# Side-chain swaps in a minibinder for an SmtB homolog

The target is a homolog of the transcriptional repressor SmtB, from Euryarchaeota.

Target sequence: MKIESEGTCEVKCIHEDSVREVKSKMLSEETFQGIASDFKILGDPTRVKILHALSKDELCVCDLAAILGMTDSAISHQLRLLMERNMVKFQKRGKMAYYQLADEHVIQLIRMESEHARECR

Starting binder sequence: SENEEELEMLYEDLRMLFAFRNQLKRAMKSGKGSEEEKENLRDNFEFMEEEFEEVVEEIRRLRQ

Every structure and outcome here comes from computation, and no affinity has been measured.

Variant 1. N44M yields a binder that is predicted to grip the target more firmly than the starting design does. The start cannot be placed on the target with confidence, whereas the variant settles with M44, in the binder's second helix, against F90 on a target strand. Methionine's flexible, nonpolar side chain suits an aromatic neighbor, which may help, though there is no reliable earlier pose to compare. This variant becomes the current lead.

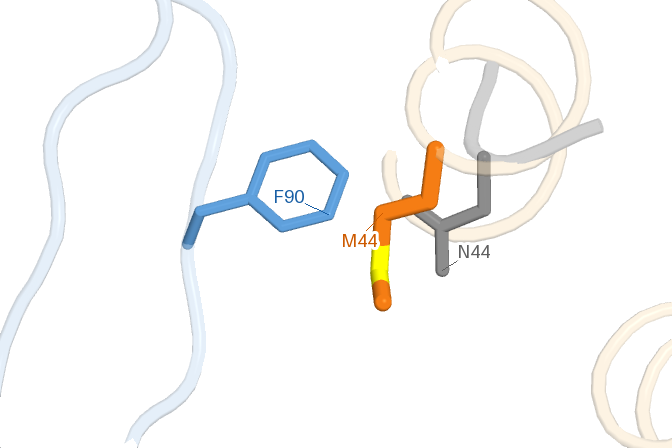
N44M beside target F90, with the old side chain in gray, the new one in orange and the target's residues in blue. The close-ups each come from a single predicted structure, whose polar contacts are dashed; the description keeps to bonds found in a majority of the models.

Variant 2. Once L17Q/F47A is made, the predicted interaction with the target is severely undermined. In the current lead, L17 in the binder's first helix rests against target R80, and F47 in the second lies across target F90, K92 and A97. The variant has no dependable docking position. Making one contact polar and stripping the ring from the other probably costs nonpolar packing, but the two effects cannot be separated.

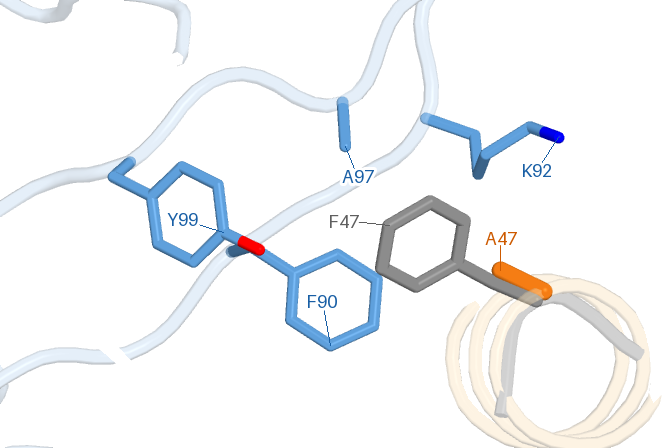
F47A with target F90, K92, A97 and Y99, the variant being laid onto the earlier design's pose.

Variant 3. Consider L17Y, which tends to worsen modelled binding by a wide margin. Leucine's contact with target R80 gives way to an uncertain pose. Aromatic rings often stack well on arginine, so the likely difficulty is fit: tyrosine is longer and more rigid than leucine, and brings a hydroxyl that needs a partner.

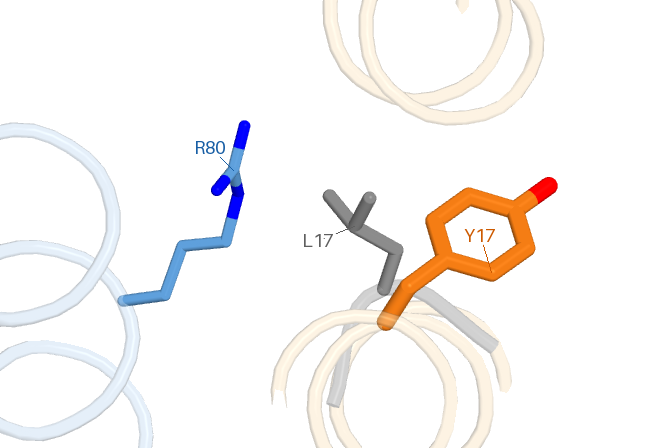
L17Y next to target R80.

Variant 4. D13Q/E50L, applied to the current lead, yields what is expected to be a far looser binder. D13, in the binder's first helix, hydrogen-bonds to target H77, forms a salt bridge with R80 and nestles against both. E50, in the second helix, pairs with target K92. The swaps remove two negative charges that face positive ones, a plausible reason why the variant finds no reliable placement, although neither swap can be blamed individually.

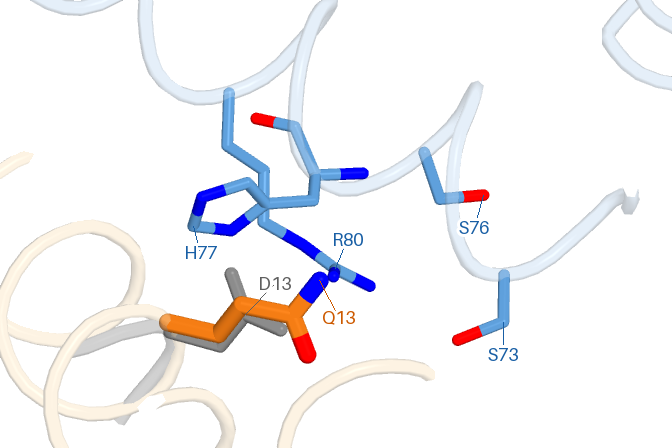
D13Q among target S73, S76, H77 and R80, with the variant superimposed on the earlier design's pose.

Variant 5. The model suggests that L17W leaves affinity for the target much lower than before. Again the leucine contact with target R80 is exchanged for an unresolved pose. Tryptophan is amply hydrophobic, so that property alone is evidently insufficient. Together with the tyrosine result, this suggests that binder position 17 has little room for a large ring.

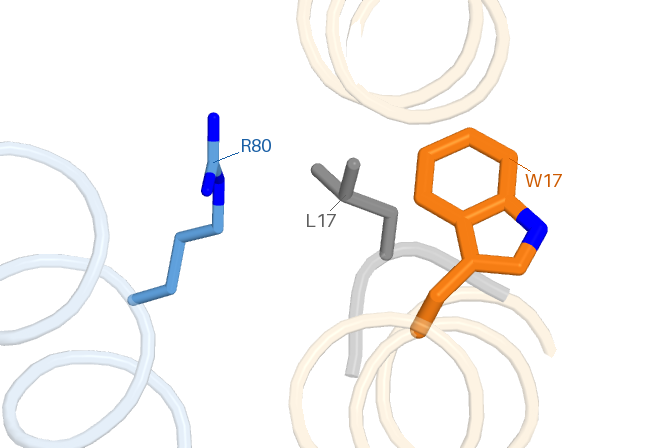
L17W next to target R80.

Variant 6. M9W/F20L/F47Y/E51K yields a binder predicted to hold the target less firmly than the current lead. All four positions serve the interface. In the binder's first helix, M9 touches target H77, and F20 spans R80, M83 and E84. In the second, F47 covers the target's strands, and E51 makes a salt bridge with R80. With size, polarity and charge changing together, the pose becomes uncertain and no single cause can be assigned.

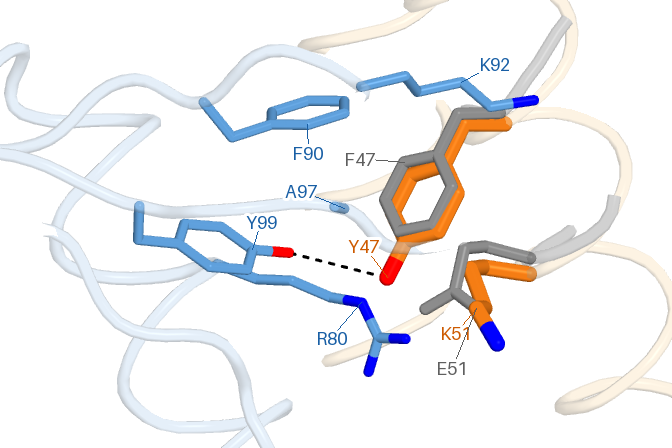
F47Y and E51K with target R80, F90, K92, A97 and Y99.

Variant 7. Once E51K is made on its own, the computed interaction is badly undermined. The glutamate that paired with target R80 is now a positive residue, and the binder no longer docks convincingly. Replacing attraction with repulsion is the natural explanation. The loss is larger than in variant 6, which contains the same swap, so the effects of swaps need not simply add.

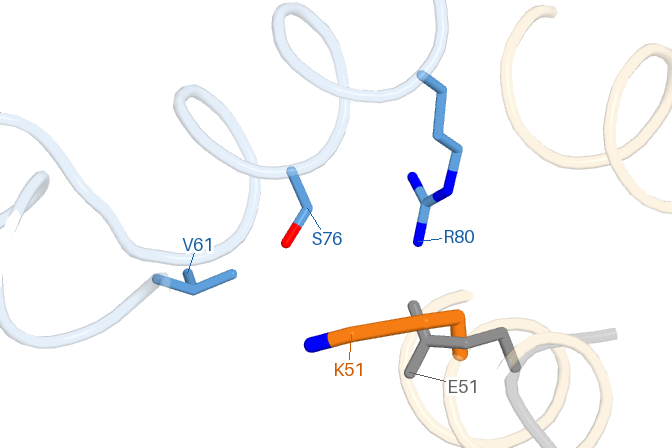
E51K near target V61, S76 and R80.

Variant 8. Consider L24A/M48F, which tends to improve predicted binding greatly. Position 24, in the binder's first helix, makes no lasting contact with the target as either residue. In the second helix, F48 meets target M83 and F90, just as M48 did, but a broad, rigid ring may fill the space between a methionine and another ring more snugly. The gain belongs to the pair, and comes despite the loss of the salt bridge from binder E50 to target K92. Both swaps pass into the new current lead.

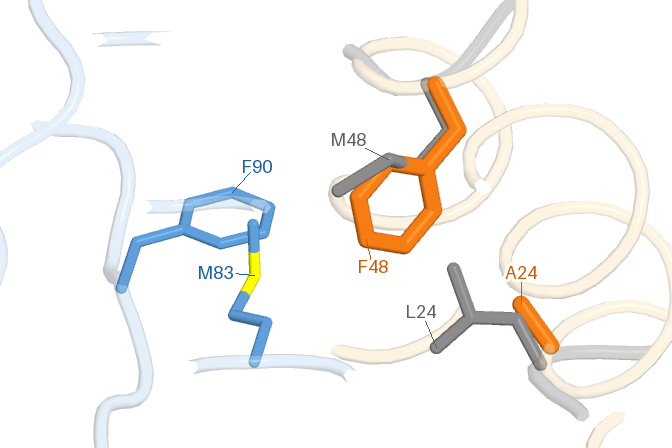
M48F and L24A, with target M83 and F90.

Variant 9. F48M, applied to the current lead, yields a looser binder in the prediction. The restored methionine still reaches target F90 but no longer M83. Because A24 stays in place, this variant isolates position 48 and shows that phenylalanine contributes in its own right, probably by engaging both target residues more fully. F48 is kept.

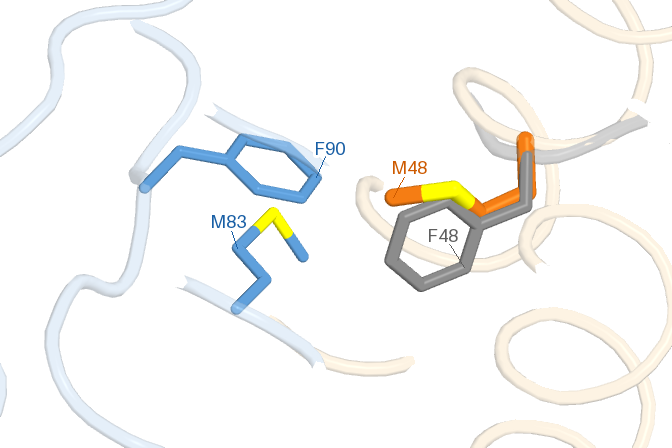
F48M beside target M83 and F90.

Variant 10. The model suggests that E8A/E12D/M44N/V56A leaves affinity higher than before. Binder positions 8 and 56 have no persistent target contact before or after. D12, in the first helix, lies against target H77 as E12 did, keeping the charge on a shorter side chain. N44 touches target F90 as M44 did, so the methionine from variant 1 is dispensable in this background. These contacts do not explain the gain, and all four swaps are carried forward together as the current lead.

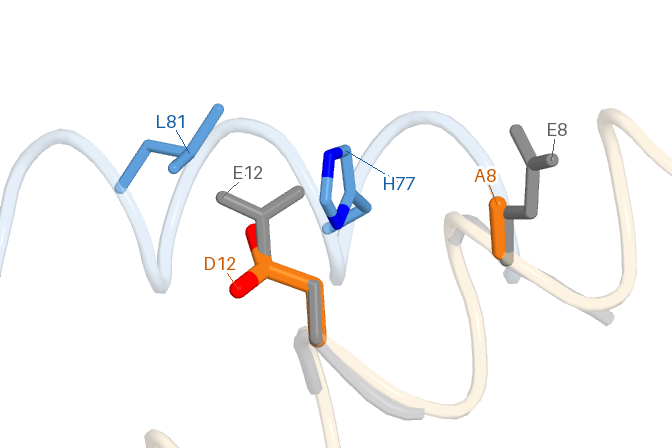
E12D and E8A, with target H77 and L81.

Variant 11. D12L yields a binder expected to grip the target less firmly than the current lead. Aspartate sits against target H77, while leucine only grazes it. Since the earlier glutamate also maintained this contact, an acidic side chain seems a better partner for the polar histidine ring than a hydrocarbon one.

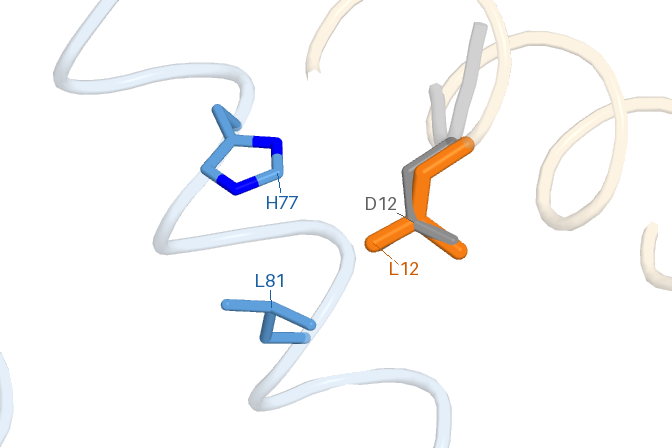
D12L near target H77 and L81.

Variant 12. Once N44E is made, the predicted interaction is preserved at about the level of the current lead. Glutamate leans on target F90 as asparagine does. Methionine, asparagine and glutamate have now all made this contact, which suggests that it depends little on polarity or charge. With nothing gained, the binder keeps N44.

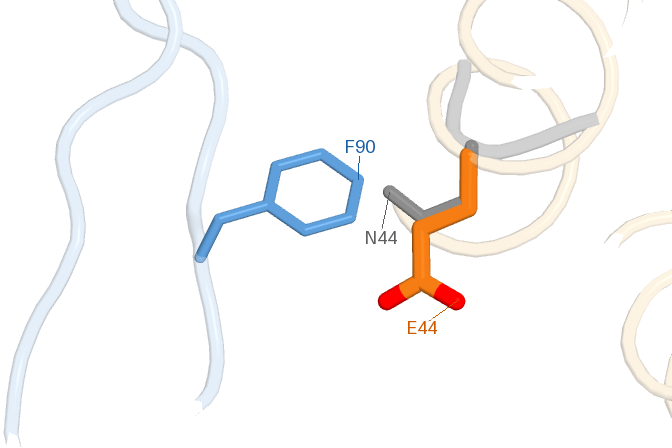
N44E beside target F90.

Variant 13. Consider N3E/M9Q/R15K/A56V, which tends to worsen computed binding sharply. Binder positions 3 and 56 remain free of regular target contact, and Q9 retains methionine's contact with target H77. The clearest change is in the first helix, where R15 had a salt bridge with target E84 and K15 finds no stable partner. Lysine keeps the charge but lacks arginine's reach and forked hydrogen-bonding group. That is a plausible cause, though the other three swaps may share responsibility.

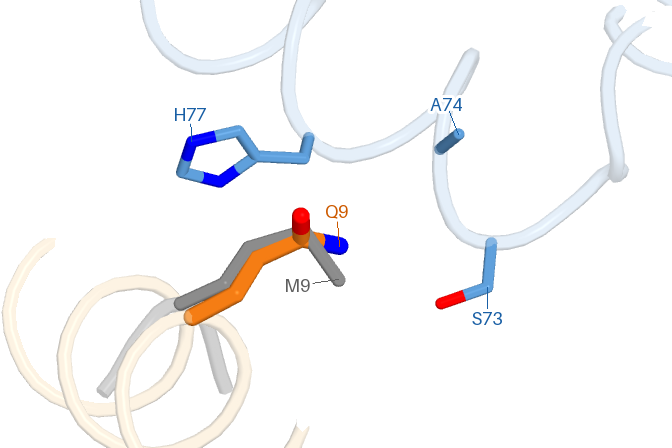
M9Q with target S73, A74 and H77.

Variant 14. D13T/N44F, applied to the current lead, yields a much looser binder according to the model. The pose becomes unreliable, leaving no support for the contacts of binder position 13 with target H77 and R80, or of position 44 with F90. Threonine cannot supply aspartate's salt bridge, and phenylalanine may be too bulky at 44, but the pairing hides how much each matters.

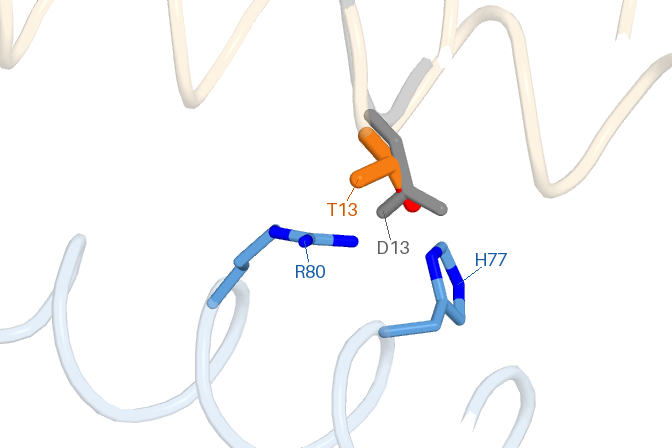
D13T with target H77 and R80, the variant being overlaid on the earlier design's pose.

Variant 15. The model suggests that D12E/M16F/F20I/F48W leaves affinity far lower than before. In the current lead, binder D12 touches target H77, M16 lies along R80, L81 and E84, F20 covers R80, M83 and E84, and F48 meets M83 and F90. The variant has no well-defined placement. Glutamate at 12 was compatible with earlier leads, so suspicion falls more on the three reshaped nonpolar side chains, without singling out any one.

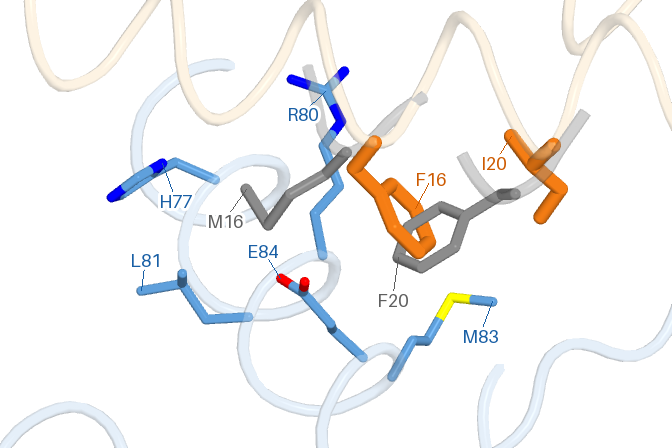
M16F and F20I against target H77, R80, L81, M83 and E84.

Variant 16. D13S yields a binder predicted to grip the target far less firmly than the current lead. Aspartate's hydrogen bond to target H77 and salt bridge with R80 give way to an uncertain pose. This swap isolates position 13, and suggests that a small hydroxyl is a poor substitute for a carboxylate able to engage both residues.

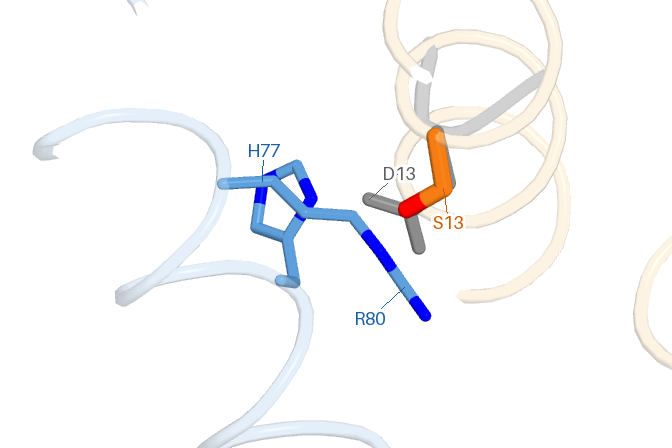
D13S with target H77 and R80, shown with the variant placed on the earlier design's pose.

Variant 17. Once D13S/K29E is made, the modelled interaction is undermined, though less severely than with D13S alone. Here the binder does dock. S13 touches and hydrogen-bonds to target R80, but has neither the salt bridge nor the contact with H77. Binder D12 gains a hydrogen bond to H77, and M9 gains contacts with target S73 and A74. K29E accounts for the partial recovery, yet position 29, in the first helix, has no consistent target contact either way, so direct contacts do not explain how. Neither swap is kept.

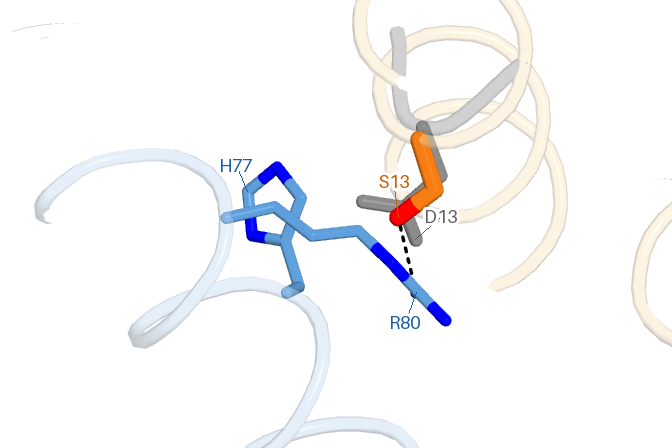
D13S beside target H77 and R80.

The best design overall is variant 10, which differs from the start by E8A/E12D/L24A/M48F/V56A. It has a confidently modelled interface and is predicted to bind far better than the starting design.

Final binder sequence: SENEEELAMLYDDLRMLFAFRNQAKRAMKSGKGSEEEKENLRDNFEFFEEEFEEVAEEIRRLRQ

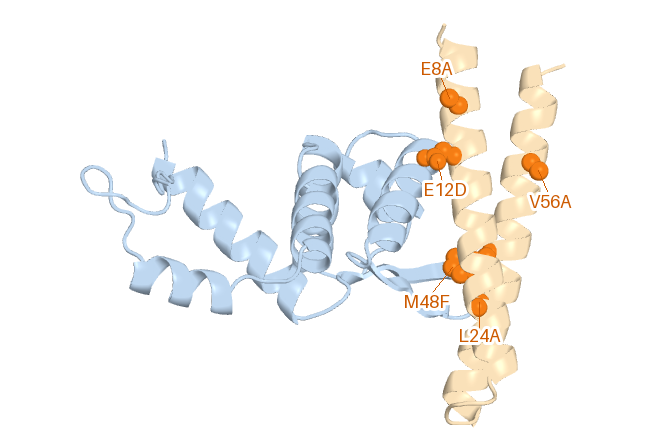
The whole final complex, with the target in pale blue, the binder in pale orange and the side chains that differ from the start as orange spheres.

Against the target's helix, the predictions favor a binder that surrounds R80 with two acids, D13 and E51, with D13 also hydrogen-bonding to target H77. An acid at binder position 12 suits H77 too, and M9 adds contact there. Binder L17, M16 and F20 provide the nonpolar packing along target R80 to E84, while R15 pairs with E84. The evidence for keeping M9, R15, M16 and F20 comes only from combined swaps.

Toward the target's strands, the predictions favor phenylalanine at binder position 48, between target M83 and F90. Binder F47 covers F90, K92 and A97, though it is never tested alone. Position 44 accepts asparagine, glutamate or methionine, and the salt bridge from binder E50 to target K92 appears dispensable. The changes to avoid in the binder, on these predictions, are removing the charge at 13, reversing it at 51, putting a large ring at 17 and placing leucine at 12.